# Side-chain replacements in a nanobody against an ABM domain-containing protein

The target is an ABM domain-containing protein from Pseudomonadota: MAATDNANQNLVVTAFWEVNSGEEGTVADLLKDFLPQAQREPGVKAFQIHQNVAKPREFFFYEVFAGEAAFAEHQQTDHFKNIILGQAIPKLARRERSQFRFI

The starting nanobody, numbered sequentially along its chain, is: EVQLVESGGGLVQPGGSLRLSCAASGFTFGNYAMSWVRQAPGKGLEWIGRIYFEDYIDYNPSLKSLVTISRDNSKNTLYLQMNSLRAEDTATYYCATKIYDEGIGGGIDYWGQGTTVTVSS

Backbone model:
């Protein structure tokens, strides 16, 4: 497709979480509740959450949004605020996020 | 190496304000939660608050009305704004972070050297 502006391009967001020792089970349960709600957002084209098999404190997120506005809306949802910000984030030792575009 | 350096302390009159800074280096600042802690002369450590990543902040309830924590990830700097200062706010103020080390299977606490605030008439 020719001539689309960058604001309309898909936005890929990756996240890596390192959970506090002993909280990985609680965080996994929170994410199981969160995931289908995130996947139902109109601007979410893909949303996958993975737990490292050898290092269960580590989680990887692969997220595709319809654009930067969709990502902003994702962060304003009740499920993001209540589950991610309110419950999961305080249980993390470290978080890394990166953004990509399709090539 | 991880380094945390506090600044902005000094002498202030009761009712005054101060903004403290904590310059961070040696780690990816935006990936870690940061804390402010203080220690008054002859007393134990008192936790002030902790800021997570994207401005989510957990405050000591007894101090919440007096302080505001913020961060600027582009400058690797953590801030503590203090208002309406009282004599009991005289303390050394520290910033801190915990960074997980796979080798020991646990978090290592890193602290700055502290900056001293004196509230005196």
């Amino acid at each position: 497709m020719a001539a689309t502006d960058n604001a309309n391009q898909n936005l890929v967001v990756t996240a890596f979480w390192e959970v506090n020792s002993g909280e990985e089970g609680t965080v996994a349960d929170l994410l199981k509740d969160f995931l289908p709600q995130a996947q139902r957002e109109p601007g979410v084209k893909a949303f996958q959450i993975h737990q490292n098999v050898a290092k269960p404190r580590e989680f990887f997120f692969y997220e595709v949004f319809a654009g930067e506005a969709a990502f902003a809306e994702h962060q304003q949802t009740d499920h993001f605020k209540n589950i991610i910000l309110g419950q999961a984030i305080p249980k993390l030792a470290r978080r890394e996020r990166s953004q990509f575009r399709f090539i | 190496e991880v380094q945390l350096v506090e600044s902005g302390g000094g002498l202030v009159q009761p009712g005054g304000s101060l903004r403290l800074s904590c310059a961070a280096s040696g780690f990816t600042f935006g990936n870690y939660a940061m804390s402010w802690v203080r220690q008054a002369p002859g007393k134990g450590l008192e936790w002030i608050g902790r800021i997570y990543f994207e401005d989510y902040i957990d405050y000591n309830p007894s101090l919440k009305s007096l302080v505001t924590i913020s961060r600027d990830n582009s400058k690797n700097t953590l801030y503590l704004q203090m208002n309406s200062l009282r004599a009991e706010d005289t303390a050394t103020y520290y910033c801190a972070t915990k960074i997980y080390d796979e080798g020991i299977g646990g978090g290592i606490d890193y602290w700055g050297q502290g900056t001293t605030v004196t509230v005196s008439s």

All structures and binding effects here are computed predictions, not measurements.

Trial 1. Problem: The starting design is the first reference, meaning the best design so far. Its Y56 rests on target P90, its Y100 lies against target E18 and R57, and its E102 sits near the like-charged target E18 and E58. What does Y56K/Y100Q/E102N do? Solution: Predicted binding is much weaker, and the nanobody has no reliable placement. Losing two aromatic rings may outweigh any relief of charge repulsion, though the effects cannot be separated.

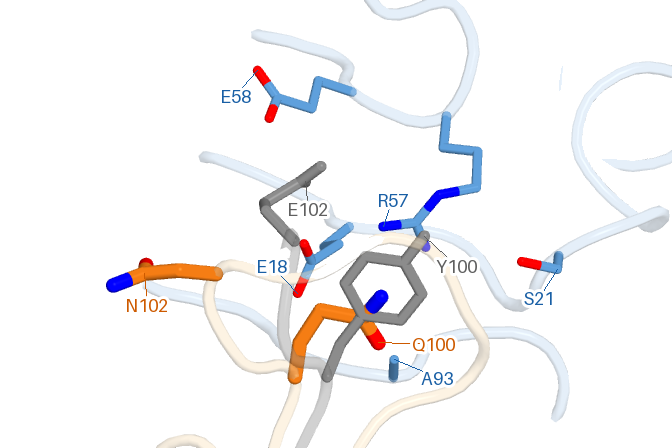
Y100Q and E102N overlaid on the reference pose near target E18, R57 and E58, with old side chains gray, new ones orange and target residues blue. These views use one predicted model apiece and draw its polar contacts as dashes; the description keeps to bonds found in a majority of the models.

Trial 2. Problem: In the binder's CDR2 loop, Y52 touches target I89 and P90, while F53 meets target I89, L92, R94 and R95. Binder K98 has no steady partner. How does Y52D/F53Y/K98Y fare? Solution: The modelled interaction gets far weaker, leaving the new contacts uncertain. One plausible cost is putting charged aspartate against a nonpolar patch.

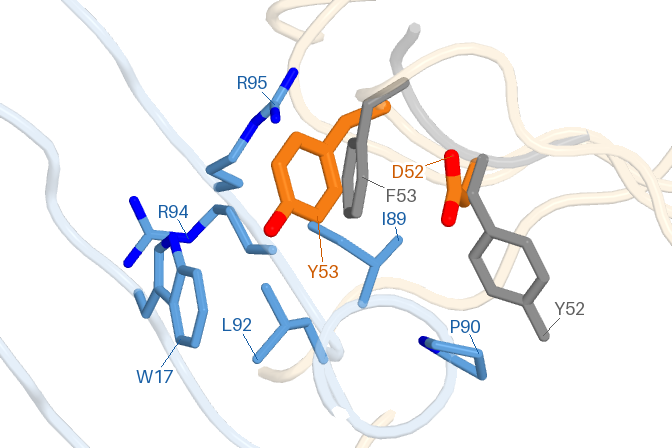
F53Y and Y52D on the reference pose, with target I89, P90, L92, R94 and R95.

Trial 3. Problem: Binder N31, in CDR1, lies along target R94, R95 and E96 and shares a backbone-to-backbone hydrogen bond with R95. What happens with N31F/Y56N/Y100G, which also replaces the tyrosines on target P90 and on target E18 and R57? Solution: Predicted binding weakens sharply, and no dependable pose emerges. Phenylalanine might crowd the backbone pairing, while glycine removes a packing surface and may loosen CDR3.

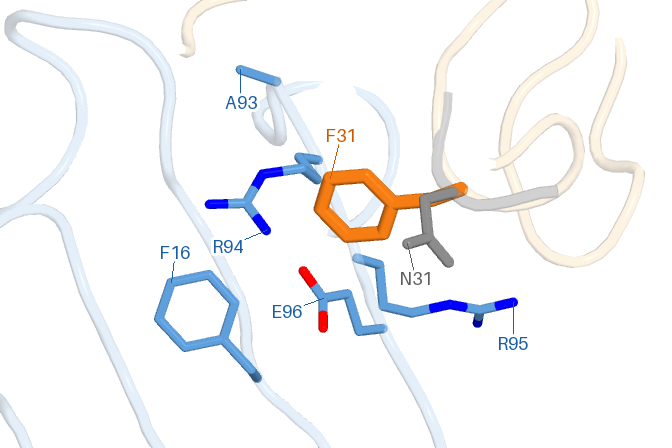
N31F on the reference pose, beside target R94, R95 and E96.

Trial 4. Problem: Binder Y32, in CDR1, leans on target R94. What is the effect of Y32D alone? Solution: The modelled interaction is much weaker, with no settled position on the target. Although aspartate could pair with arginine, the broad tyrosine ring probably supplies packing that a short acid cannot.

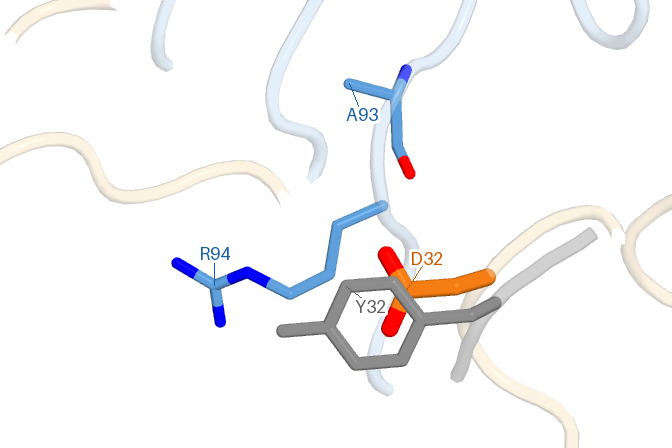
Y32D on the reference pose, next to target A93 and R94.

Trial 5. Problem: Binder Y52 covers I89 and P90 on a target helix. What follows from Y52L? Solution: Predicted binding is far weaker, and the pose becomes unreliable. Leucine is nonpolar like the patch it would face, so the position appears to need something more particular, such as tyrosine's reach, flat ring or hydroxyl.

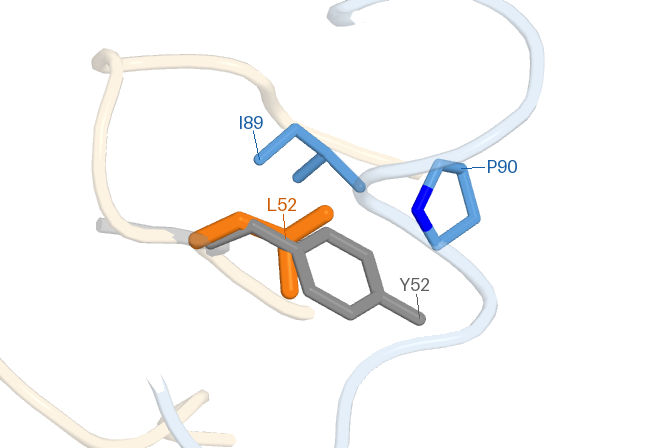
Y52L on the reference pose, facing target I89 and P90.

Trial 6. Problem: Binder E54, in CDR2, forms a salt bridge with target R95. Binder Y32 touches target R94, and binder Y100 touches target E18 and R57. How does Y32S/E54Y/Y100K compare? Solution: The modelled interaction weakens greatly, and its contacts cannot be trusted. The salt bridge's acid and two existing rings go at once, so any of these losses could contribute.

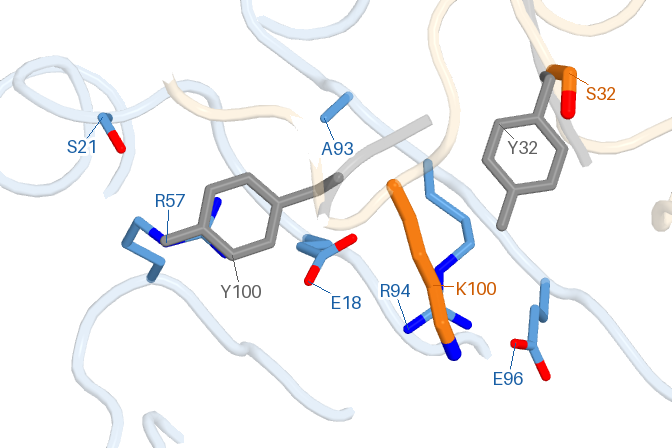
Y100K and Y32S on the reference pose, with target E18, R57 and R94.

Trial 7. Problem: Binder N31, Y32 and F53 all meet target R94, and F53 also reaches target I89, L92 and R95. What comes of N31D/Y32I/F53Q? Solution: Much weaker binding is predicted, without a convincing pose. Polar glutamine is probably a poor match for the target's isoleucine and leucine, but the CDR1 replacements may matter just as much.

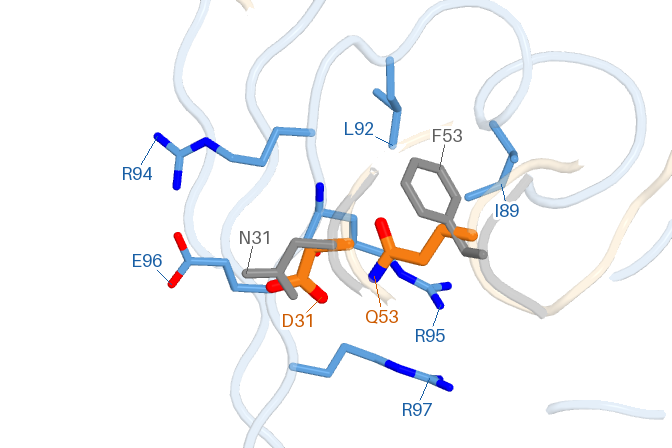
F53Q and N31D on the reference pose, among target I89, L92, R94, R95 and E96.

Trial 8. Problem: Binder Y52 sits on target I89 and P90, binder D101 has no lasting contact, and binder E102 is near target E18 and E58. What does Y52F/D101N/E102P change? Solution: Predicted binding becomes far weaker, and the complex is poorly defined. Phenylalanine keeps the ring, so the cost may come from the missing hydroxyl or from changes in CDR3, where proline restricts the backbone.

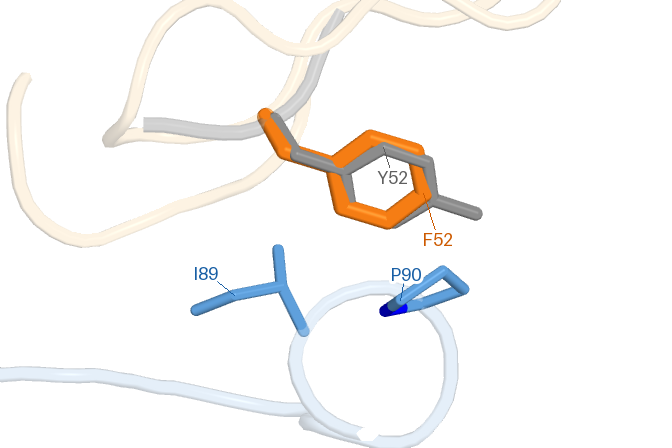
Y52F on the reference pose, against target I89 and P90.

Trial 9. Problem: Binder E54 pairs with target R95. How does the design respond to E54W? Solution: The modelled interaction gets much weaker, with no clear docking position. Tryptophan is bulky and uncharged, and its extra surface seems no substitute for an acid beside this arginine.

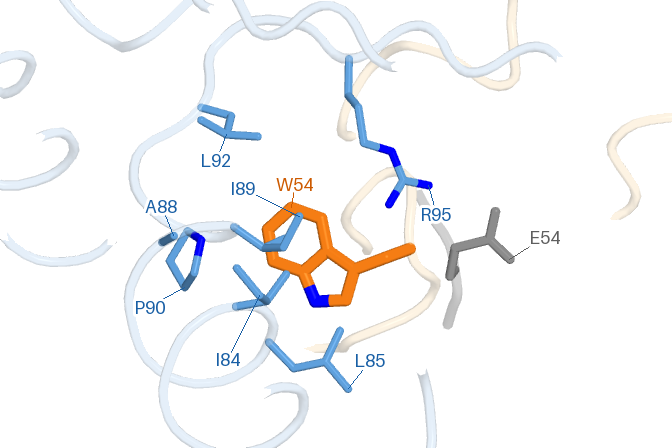
E54W on the reference pose, near target L85, I89 and R95.

Trial 10. Problem: Binder N31 runs along target R94 to E96, while binder Y52 and Y56 share target P90. What happens with N31Q/Y52F/Y56W, which keeps each side chain in its chemical family? Solution: Predicted binding is far weaker, and no trustworthy contacts emerge. A longer amide or larger ring may fit badly. Y52F also appears in trial 8, which raises suspicion about the lost hydroxyl without isolating it.

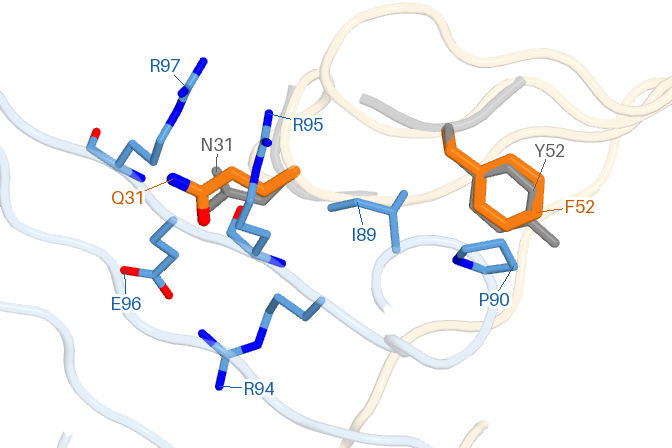
N31Q and Y52F on the reference pose, with target I89, P90, R94, R95 and E96.

Trial 11. Problem: Binder G30 grazes target R95, binder Y32 touches target R94, and binder F53 meets both arginines plus target I89 and L92. What is the result of G30D/Y32R/F53K? Solution: The modelled interaction is greatly weakened, and its geometry is uncertain. Trading two rings for positive charges beside target arginines likely adds repulsion while removing packing.

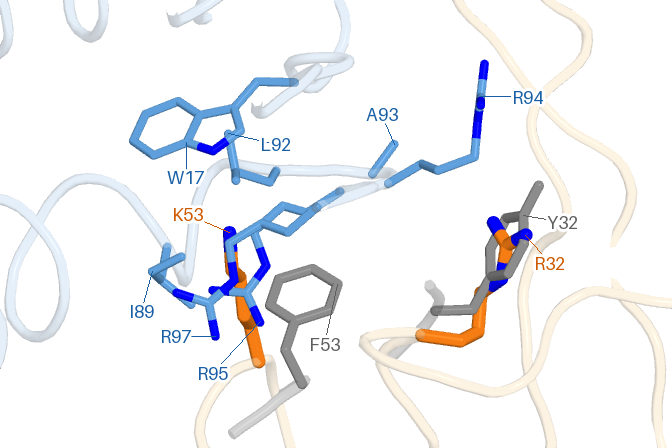
F53K and Y32R on the reference pose, beside target I89, L92, R94 and R95.

Trial 12. Problem: Binder N31 contacts target R94, R95 and E96, and its hydrogen bond to R95 uses only backbone atoms. What does N31K do by itself? Solution: Predicted binding drops steeply, leaving no credible pose. The side chain evidently matters too: a long, positive lysine may repel the arginines or keep the backbones apart.

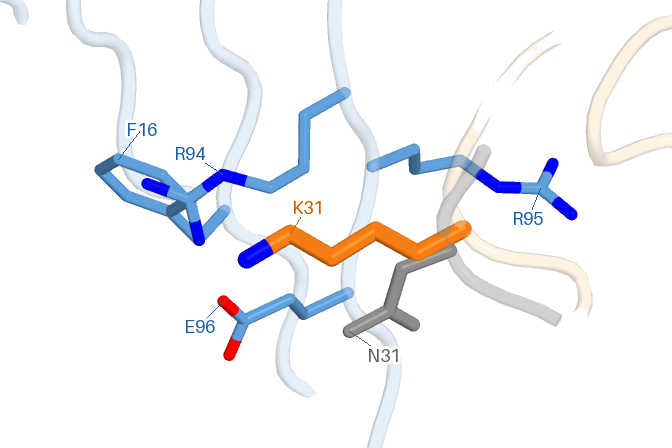
N31K on the reference pose, alongside target R94, R95 and E96.

Trial 13. Problem: Binder Y100, in CDR3, lies against target E18 and R57. What happens when Y100F removes its hydroxyl? Solution: Predicted binding is about the same, and the reference keeps its tyrosine. Phenylalanine touches the same target residues, suggesting that the ring does most of the work in this setting.

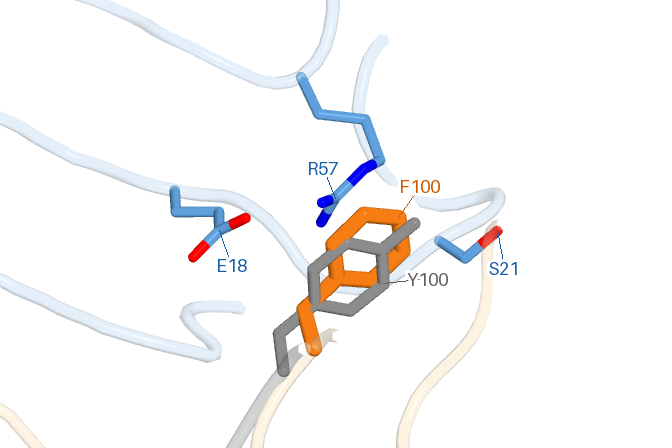
Y100F with target E18, S21 and R57.

Trial 14. Problem: Binder E54, the partner of target R95, becomes tyrosine as part of trial 6. How does E54Y fare alone? Solution: The modelled interaction is far weaker, and the nanobody cannot be placed with confidence. As with E54W, the likely cause is lost charge pairing, added bulk or both.

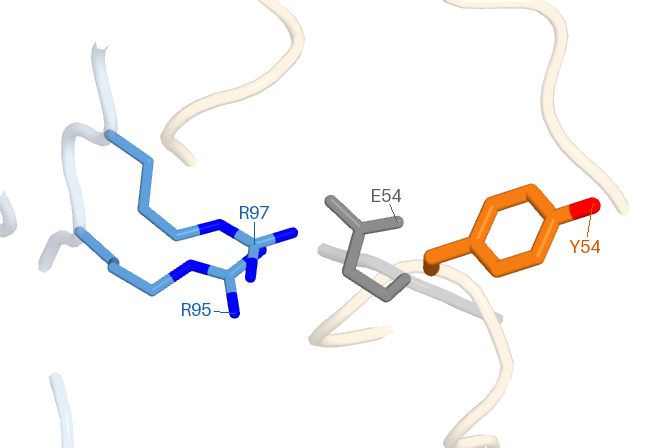
E54Y on the reference pose, near target R95 and R97.

Trial 15. Problem: Binder A33, in CDR1, makes no consistent contact with the target. What is the effect of A33P? Solution: Predicted binding is stronger, and this variant becomes the reference. The proline brushes target L92 and A93, and binder Y56 gains contact with target I89. Since its own contact is light, proline may help mainly by holding CDR1 in a suitable shape.

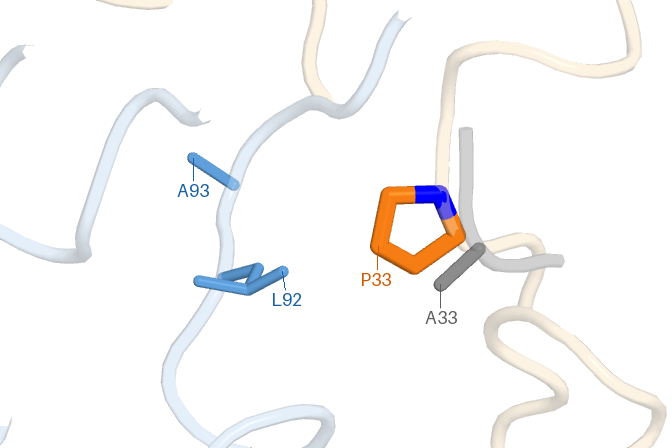
A33P beside target L92 and A93.

Trial 16. Problem: With A33P carried forward, binder Y52 still rests on target I89 and P90. What does Y52I do? Solution: The modelled interaction gets much weaker, with no dependable arrangement of the chains. This echoes Y52L and suggests that a branched aliphatic side chain cannot reproduce tyrosine's fit.

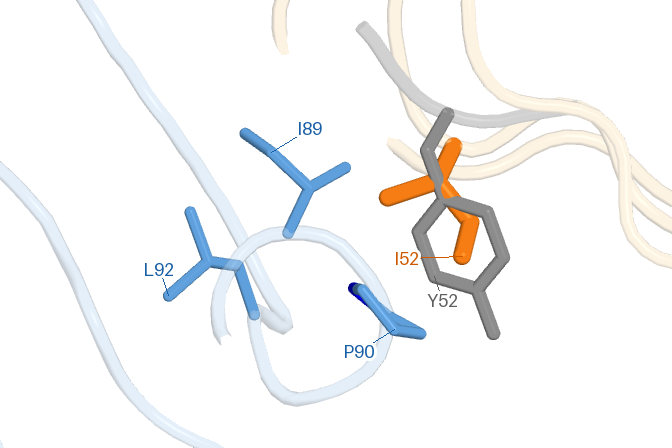
Y52I on the reference pose, with target I89, P90 and L92.

Trial 17. Problem: In the reference, binder N31 touches target R95 and E96 and keeps its backbone hydrogen bond. Binder E54 touches target L85 and forms salt bridges with target R95 and R97, while binder Y56 covers target L85, I89 and P90. How does N31R/E54D/Y56A compare? Solution: Predicted binding is far weaker, and the pose is doubtful. Arginine may meet repulsion, aspartate may fall short of its partners, and alanine offers little surface, but no single cause is established.

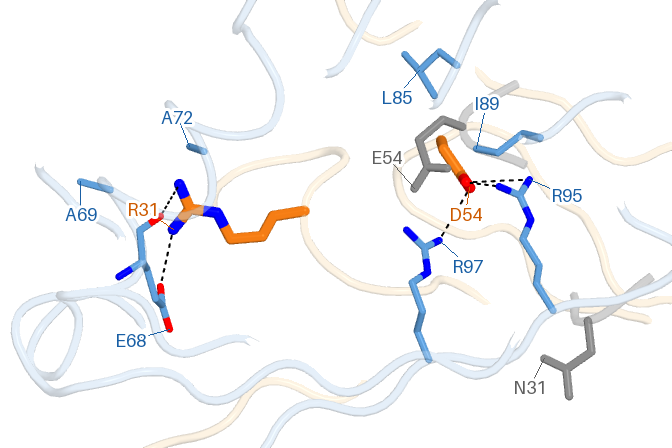
E54D and N31R, with target residues including L85, I89, R95 and R97.

Trial 18. Problem: Binder G30 only skims target R95, and binder D101 and I104, in CDR3, have no steady target contacts. What comes of G30S/D101R/I104Y? Solution: The modelled interaction gets stronger, and all three replacements enter the reference. Binder S30 still only skims target R95, and binder R101 and Y104 find no steady partners. Elsewhere, binder D55 gains contact with target L85 and a salt bridge with target R95, and binder Y100 hydrogen-bonds to the backbone of target S21. The replaced residues' own contacts do not explain the gain, which may reflect a shift in the loops.

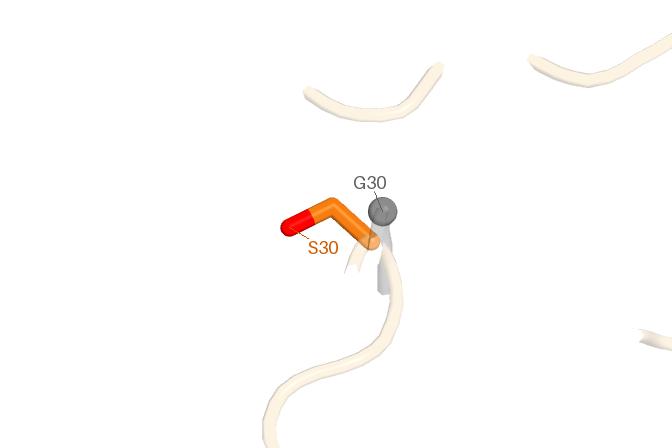
G30S, with no target residue close enough to be drawn.

The best design overall carries G30S/A33P/D101R/I104Y: EVQLVESGGGLVQPGGSLRLSCAASGFTFSNYPMSWVRQAPGKGLEWIGRIYFEDYIDYNPSLKSLVTISRDNSKNTLYLQMNSLRAEDTATYYCATKIYREGYGGGIDYWGQGTTVTVSS

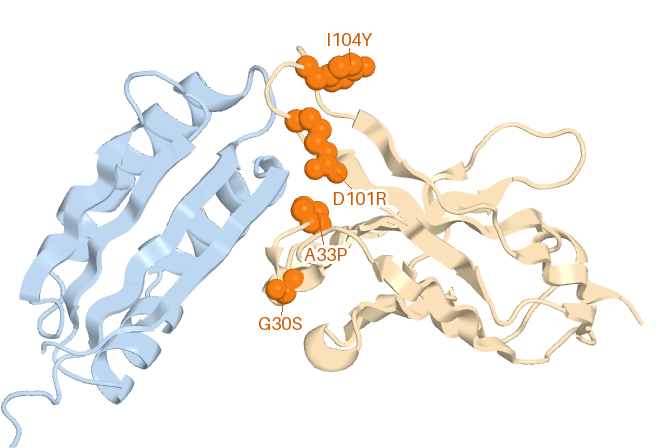
The whole final complex, with the target pale blue, the binder pale orange and side chains that differ from the start as orange spheres.

Its predicted binding is much stronger than that of the start, although the modelled interface is only moderately confident.

Against target I89, P90 and L92, the predictions favor the binder's aromatic cluster of Y52, F53 and Y56. The evidence is clearest for Y52, which in the final model also hydrogen-bonds to the backbone of target P90. F53 and Y56 are replaced only alongside other residues, so their individual importance is less certain.

Along the target's arginine-rich strand from R94 to R97, the predictions favor compact binder N31 with its backbone pairing, tyrosine at 32, and the acids E54 and D55 for salt bridges. Proline is favored over alanine at binder position 33. Binder position 100, facing target E18 and R57, accepts either tyrosine or phenylalanine in the starting design. The binder's S30, R101 and Y104 are supported only as a set.

The replacements to avoid, by these predictions, are aliphatic side chains at binder position 52, bulky aromatics at 54, lysine at 31 and aspartate at 32. The favored designs keep the central rings and charge pairs intact and vary nearby loop positions that make little direct contact.